Recognition of a helix and strand surface by a nanobody

The site poses a mixed chemical problem. A helix and neighbouring strands present nonpolar side chains, charged groups and exposed backbone close together, so a binder must cover the greasy patches while accommodating the polar ones. The target is a zinc finger/thioredoxin putative domain-containing protein from Gammaproteobacteria, or possibly one domain of it.

Target sequence: MSNKRVMRWIGAGKSIATDPSVKVLCPVCQKVYLKVRDIPNENNPSEVERQMLCDKCGAFNVLRLTR

Starting nanobody: EVKLVESGGGLVQPGGSLRLSCAASGSTLPFLLMGWYRQTPGKQRDLVADIYLGGSTEYGDSVKGRFTISRDNTKNTVYLQMNSLKPEDTAVYYCYGLDSGFYFYWGQGTQVTVSS

In silico complex, binder last:
């Protein structure tokens, strides 16, 4: 509602969860696209952490996906 | 464990209506986002509609004005009312959701077929 940054993170999470190659502007700075990297969970190989990082402002979030 | 359970698909004539439901079982907190994508064979999944925890909605251009998404936060359930159905709405409809821990879930899909 009043938290536009939170809403942008939720939208980014949706877009990147469905297609990790999609270009999504950083929800914080809105100047560059998020970098996306998948890190397998060594302790639970059915899970992947999909990291979303902004190289410009350092904003960061992680999606958790089950394969 | 959390699962998305879909219902309401089927066969309908052009101009008809269907209502899809999707319940998130095993979760005590409301999902941040719930909605549907649809897919025809050989194509990518396309956004149909989704609804944020705060009530904001998104619709694909081809369904605006015909489909309505709504949610019941107390049941973690999302509904898609599909009116004025057309043959081009024929697809598998996949429920999806993003929970408060940023876990992303897909349902198994439900077939909607619009044919005379």
């Amino acid at each position: 509602m009043s938290n536009k940054r939170v809403m942008r993170w939720i939208g980014a999470g949706k877009s990147i969860a469905t297609d990790p190659s999609v270009k999504v502007l950083c929800p914080v700075c809105q100047k560059v696209y998020l970098k996306v990297r998948d890190i397998p969970n060594e302790n639970n190989p059915s899970e992947v952490e999909r990291q979303m990082l902004c190289d410009k402002c350092g904003a960061f979030n992680v999606l958790r996906l089950t394969r | 464990e959390v699962k998305l359970v879909e219902s309401g698909g089927g066969l309908v004539q052009p101009g008809g209506s269907l209502r899809l439901s999707c319940a998130a079982s095993g979760s005590t907190l409301p999902f941040l986002l719930m909605g549907w994508y649809r897919q025809t064979p050989g194509k990518q999944r396309d956004l149909v509609a989704d609804i944020y925890l705060g009530g904001s909605t998104e619709y694909g251009d081809s369904v605006k004005g015909r489909f309505t998404i709504s949610r019941d936060n107390t049941k973690n359930t999302v509904y898609l009312q599909m009116n004025s159905l057309k043959p081009e709405d024929t697809a598998v409809y996949y429920c999806y959701g993003l929970d408060s821990g940023f876990y992303f879930y897909w349902g198994q899909g439900t077939q909607v077929t619009v044919s005379s």

Residues are numbered sequentially along each chain, not by an antibody scheme. Every structure and binding effect described here is computed rather than measured. Each candidate changes the nanobody and is compared with the baseline, the best design up to that point.

1. The first candidate changes phenylalanine 104 to valine in CDR3. The ring lies against the target's Ala17 and Leu65, and its backbone hydrogen-bonds to that of Arg64. The predicted effect is strongly negative, and no reliable binding arrangement emerges. Valine is probably too short to bridge helix and strand.

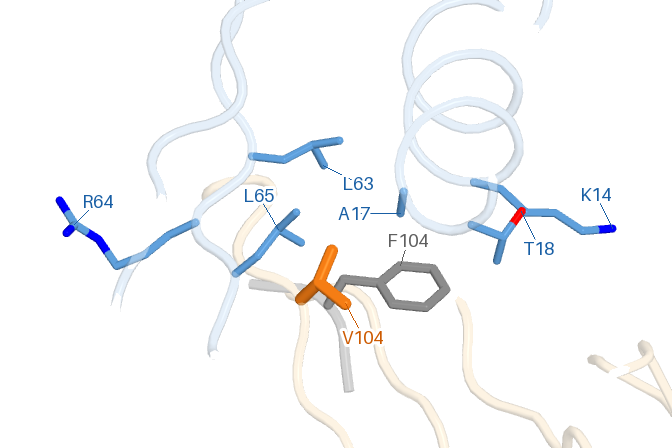
Phenylalanine 104 to valine near Ala17, Arg64 and Leu65, with the old side chain gray, the new one orange and target residues blue. In every panel, a dashed line is a polar contact in that particular model; the text follows the consensus of the predictions, so the two can differ.

2. Glycine 101, which only grazes the target's Arg64, changes to glutamine. The predicted effect is neutral, so the baseline stands. Glutamine also just brushes Arg64, while the binder's Phe102 loses contact with target Val62. The added side chain seems to find little to engage.

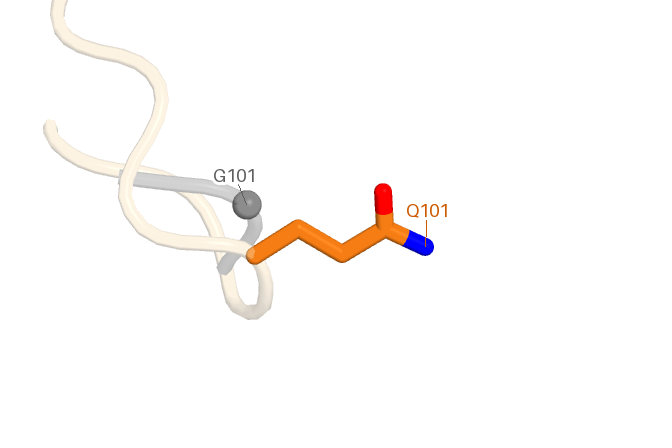
Glycine 101 to glutamine, with no target residue near enough to draw.

3. In CDR1, leucine 33 rests on the target's Ile10 and Lys14 and changes to isoleucine. Here the predicted effect is strongly positive, and the candidate becomes the baseline. Isoleucine keeps both partners, and the binder's Leu98 now reaches target Gly13. Moving the branch nearer the backbone may seat the nanobody better against the helix, though the contacts hardly explain so large a gain.

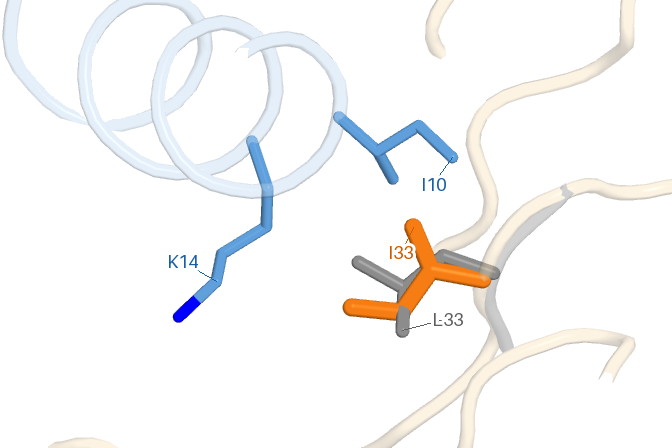
Leucine 33 to isoleucine beside target Ile10 and Lys14.

4. Two CDR2 changes come together: aspartate 50 to glycine and serine 56 to glycine. Asp50 forms a salt bridge with the target's Lys14, whereas Ser56 scarcely meets Met7. The pair has a large negative predicted effect, leaving the docking uncertain. Loss of the charge pair is the likelier cause, but two glycines may also loosen the loop.

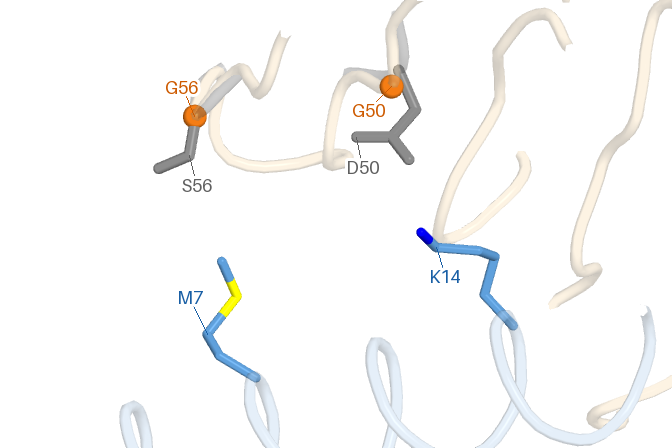
Aspartate 50 and serine 56 to glycine, overlaid on the earlier pose, with target Met7 and Lys14.

5. This candidate changes tyrosine 52 to threonine, replacing a CDR2 ring that covers the target's Met7 and Ile10. The predicted effect is sharply negative, and the model cannot place the nanobody with confidence. A small polar side chain presumably leaves these greasy helix residues uncovered.

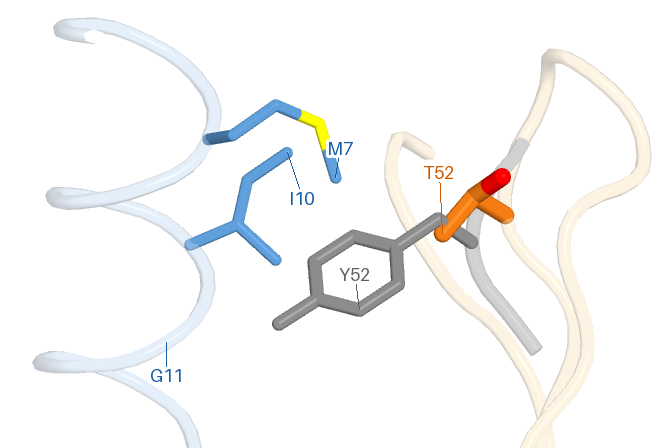
Tyrosine 52 to threonine near target Met7, Ile10 and Gly11.

6. Phenylalanine 104 changes to glutamate. In the current baseline its ring touches the target's Lys14, Ala17 and Thr18, and the backbone bond to Arg64 remains. The predicted effect proves strongly negative, with no dependable complex. Despite the nearby lysine, a carboxylate is probably a poor substitute for a ring in this largely nonpolar space.

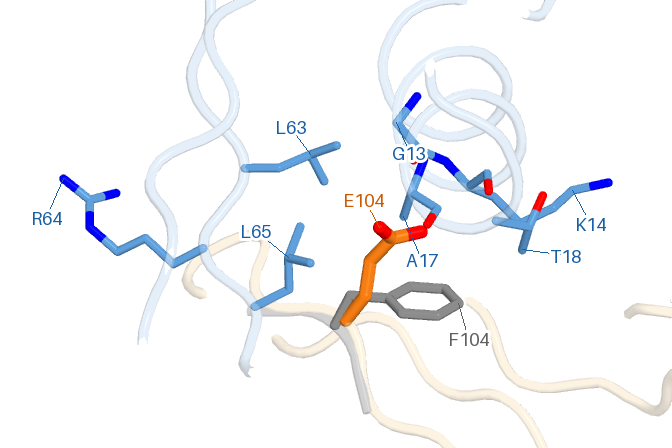
Phenylalanine 104 to glutamate, overlaid on the earlier pose, near target Lys14, Ala17 and Thr18.

7. The changes are leucine 32 to methionine and phenylalanine 104 to tyrosine. Leu32 touches the target's Ile10, and Phe104 lies along Lys14, Ala17 and Thr18. Together they have a strongly negative predicted effect, and the binding mode is unresolved. The hydroxyl may lack room or a partner, or methionine may fit the helix poorly; the two cannot be separated.

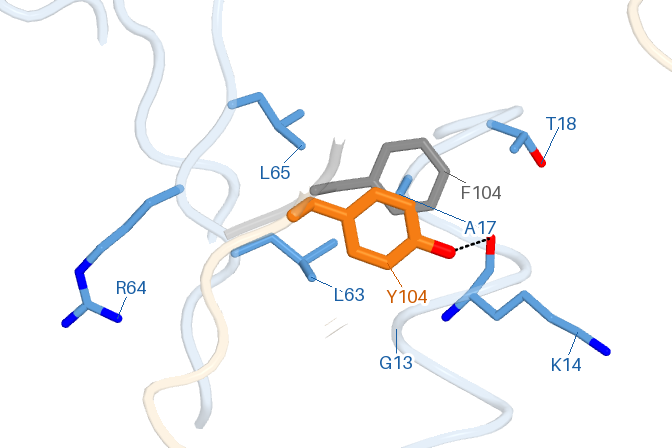
Phenylalanine 104 to tyrosine near target Lys14, Ala17 and Thr18.

8. This candidate combines tyrosine 52 to serine with phenylalanine 104 to methionine. The first ring covers the target's Met7 and Ile10, the second Lys14, Ala17 and Thr18. The predicted effect is heavily negative, and no convincing arrangement is found. Losing either flat surface could be enough.

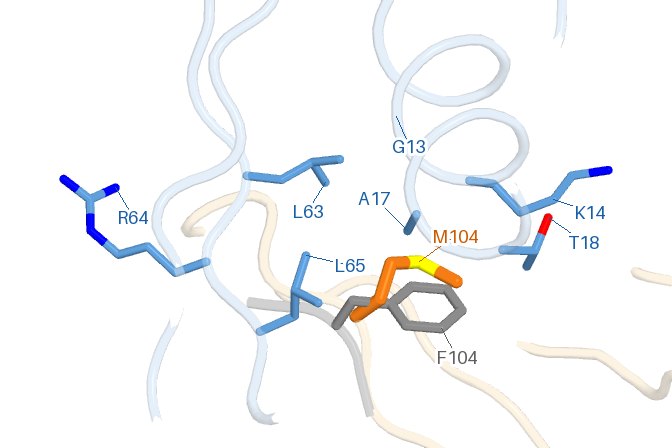
Phenylalanine 104 to methionine, overlaid on the earlier pose, near target Lys14, Ala17 and Thr18.

9. Phenylalanine 102 changes to tryptophan. This CDR3 residue contacts the target's Trp9, Met52, Asn61 and Leu63, plus Val62 in the starting model, and makes a backbone hydrogen bond with Arg64. A positive predicted effect makes this the new baseline. Tryptophan keeps those interactions except Val62 and reaches Gly13, which the binder's Leu98 releases. The binder's Tyr37 also gains a hydrogen bond to target Thr18. The larger ring probably fills the hollow between helix and strands more completely.

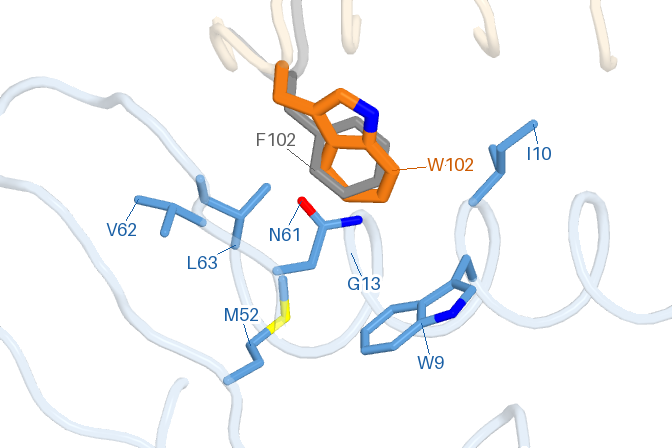
Phenylalanine 102 to tryptophan among target Trp9, Gly13, Met52, Asn61 and Leu63.

10. Tyrosine 103, lying against the target's Arg64, changes to phenylalanine. The predicted effect is negligible, and the change is not kept. The new ring touches target Glu47, Leu65 and Thr66 as well as Arg64. The hydroxyl appears dispensable, and more contacts need not mean a better design.

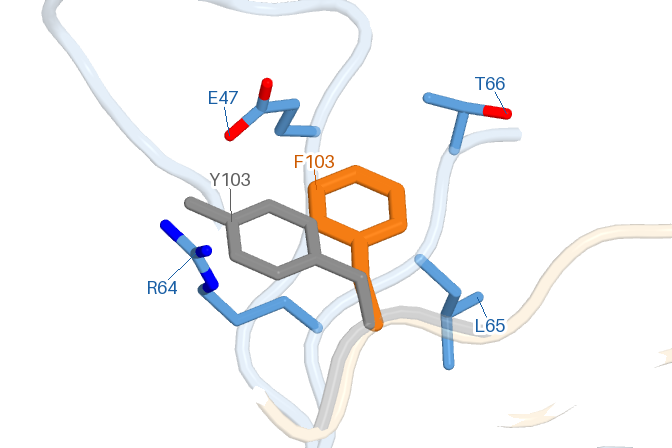
Tyrosine 103 to phenylalanine beside target Glu47, Arg64, Leu65 and Thr66.

11. Serine 56, in glancing contact with the target's Met7, changes to valine. With an essentially neutral predicted effect, the baseline stays. Valine does settle against Met7, but this contact probably lies too near the rim to matter.

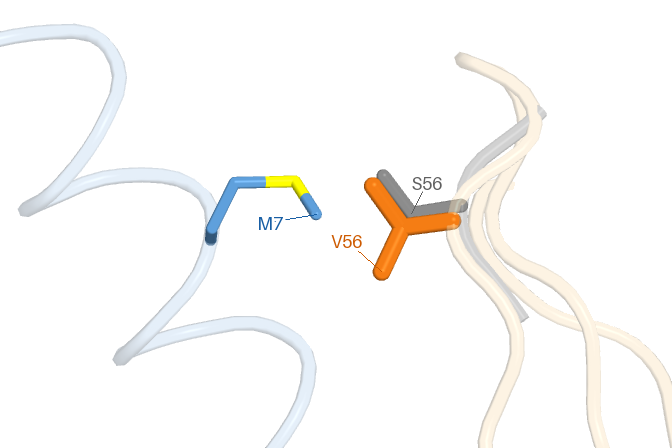
Serine 56 to valine beside target Met7.

12. The candidate pairs glutamate 58 to lysine with tyrosine 103 to phenylalanine. Glu58 forms a salt bridge with the target's Lys14, and Tyr103 leans on Arg64. The predicted effect is positive, and both changes enter the baseline. Lys58 has no lasting target contact, while Phe103 again touches Glu47, Arg64, Leu65 and Thr66. The binder's Tyr37 now lies against Lys14 and hydrogen-bonds to it. Since Phe103 alone is neutral, the gain presumably involves Lys58, by itself or in combination. Removing one acidic partner may let target Lys14 settle between the binder's Asp50 and Tyr37.

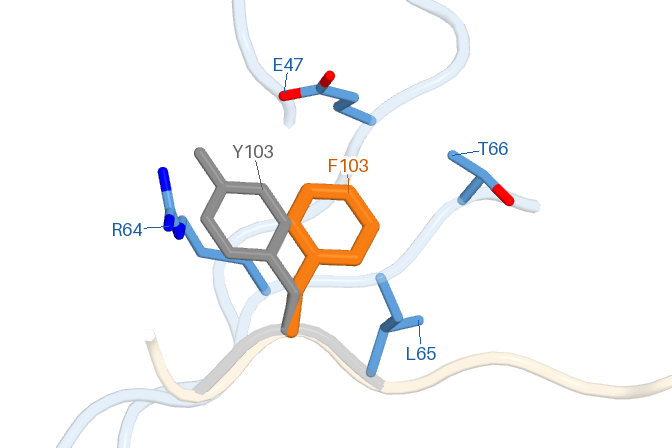
Tyrosine 103 to phenylalanine with target Glu47, Arg64, Leu65 and Thr66.

13. Tryptophan 102 changes to methionine. The indole now touches the target's Trp9, Ile10, Gly13, Met52, Asn61 and Leu63. The predicted effect is negative. Methionine retains only Leu63 and the backbone bond to Arg64, suggesting that a slender nonpolar chain cannot fill this broad hollow.

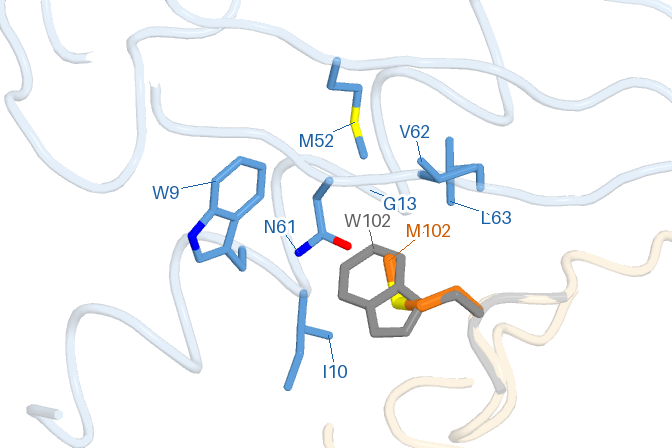
Tryptophan 102 to methionine among target Trp9, Ile10, Gly13, Met52, Asn61 and Leu63.

14. Aspartate 50, salt-bridged to the target's Lys14, changes to leucine. The predicted effect is strongly negative, and the model settles on no trustworthy complex. Leucine is similar in shape but uncharged, so the lysine probably loses a counter-charge it needs.

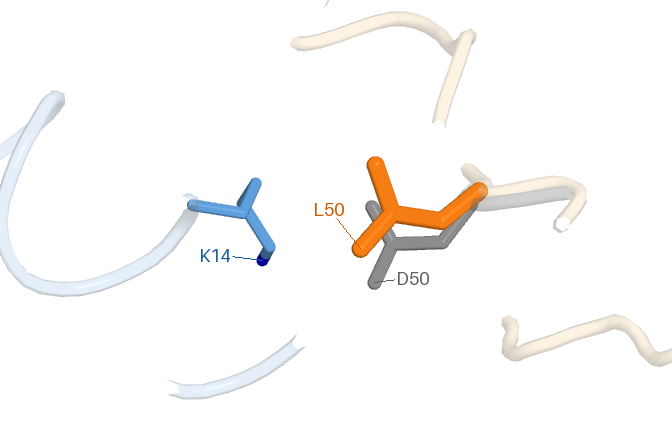
Aspartate 50 to leucine, overlaid on the earlier pose, with target Lys14.

15. Phenylalanine 104 to valine returns on the current baseline, where the ring contacts the target's Lys14, Ala17 and Thr18. Again the predicted effect is strongly negative, although a complex is modelled this time. Valine touches Ala17, Leu63 and Leu65 and keeps the backbone bond to Arg64. The binder's Leu98 gains target Leu63, but Trp102 loses Gly13 and Phe103 loses Leu65. The short side chain appears to give up much of the helix and unsettle its neighbours.

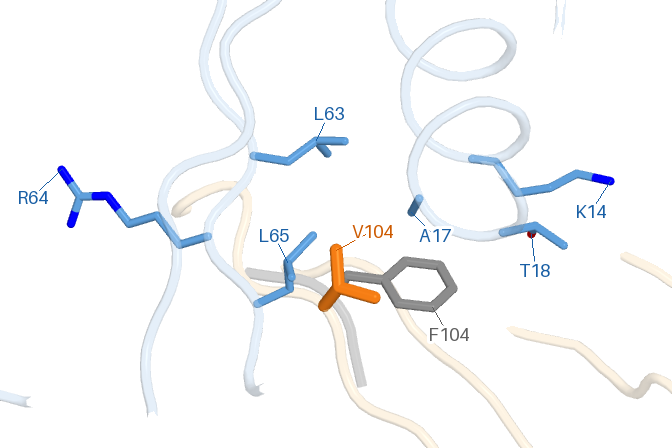
Phenylalanine 104 to valine near target Lys14, Ala17, Thr18, Leu63 and Leu65.

16. The changes are aspartate 50 to glutamate and tyrosine 96 to methionine. Both original residues engage the target's Lys14, one by charge and one by packing. The predicted effect is markedly negative, with no credible placement. Keeping the charge is not sufficient here: the longer acid may be misaligned, or the lysine may need the ring beside it.

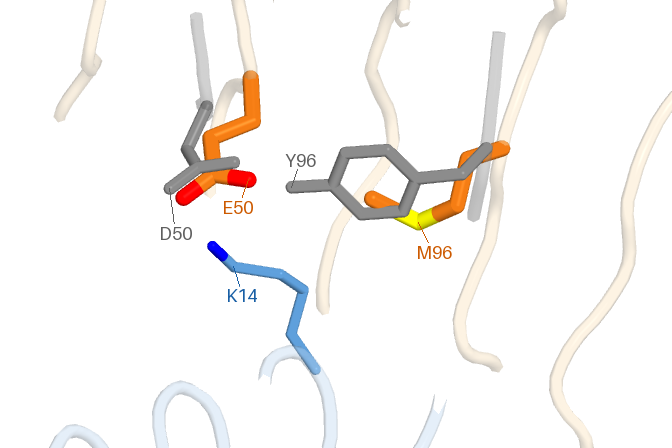
Aspartate 50 to glutamate and tyrosine 96 to methionine around target Lys14.

17. Tyrosine 52 to leucine accompanies tryptophan 102 to lysine. Tyr52 covers the target's Met7 and Ile10, while Trp102 fills the hollow by Trp9, Met52 and Leu63. A large negative predicted effect follows, and the orientation is left undetermined. Burying a charge in the hollow is probably costly, though losing the tyrosine ring may contribute.

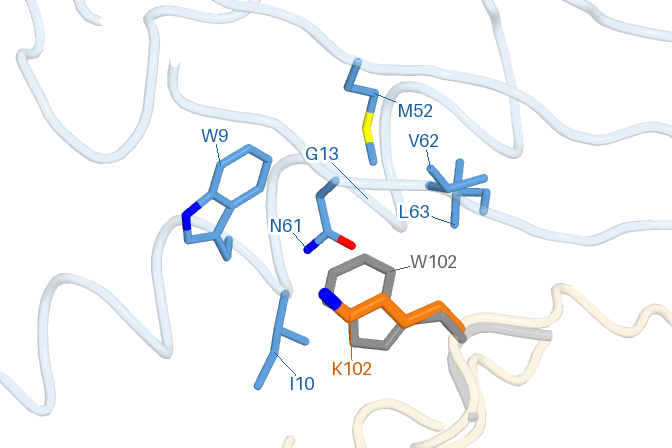
Tryptophan 102 to lysine, overlaid on the earlier pose, near target Trp9, Met52 and Leu63.

The best design overall is candidate 12, carrying leucine 33 to isoleucine, glutamate 58 to lysine, phenylalanine 102 to tryptophan and tyrosine 103 to phenylalanine. Its predicted advantage over the start is large, and its interface is modelled with confidence.

Final nanobody: EVKLVESGGGLVQPGGSLRLSCAASGSTLPFLIMGWYRQTPGKQRDLVADIYLGGSTKYGDSVKGRFTISRDNTKNTVYLQMNSLKPEDTAVYYCYGLDSGWFFYWGQGTQVTVSS

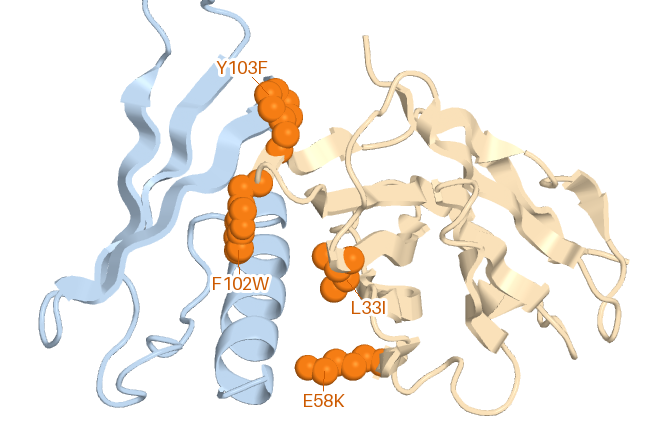
The final complex, with the target pale blue, the binder pale orange and side chains that differ from the start as orange spheres.

Against this target, the predictions favor aromatic rings at three binder positions: tryptophan at 102 in the hollow between helix and strands, phenylalanine at 104 against the helix, and tyrosine at 52 over target Met7 and Ile10. The backbones of residues 102 and 104 also pair with target Arg64. Isoleucine is preferred to leucine at 33. Target Lys14 is best served by the binder's Asp50, flanked by Tyr37 and Tyr96, and a second acid at 58 appears unnecessary. Binder positions 56, 101 and 103 tolerate some variation. The predictions argue against shrinking the three rings, putting charges in their place, or removing the carboxylate at 50.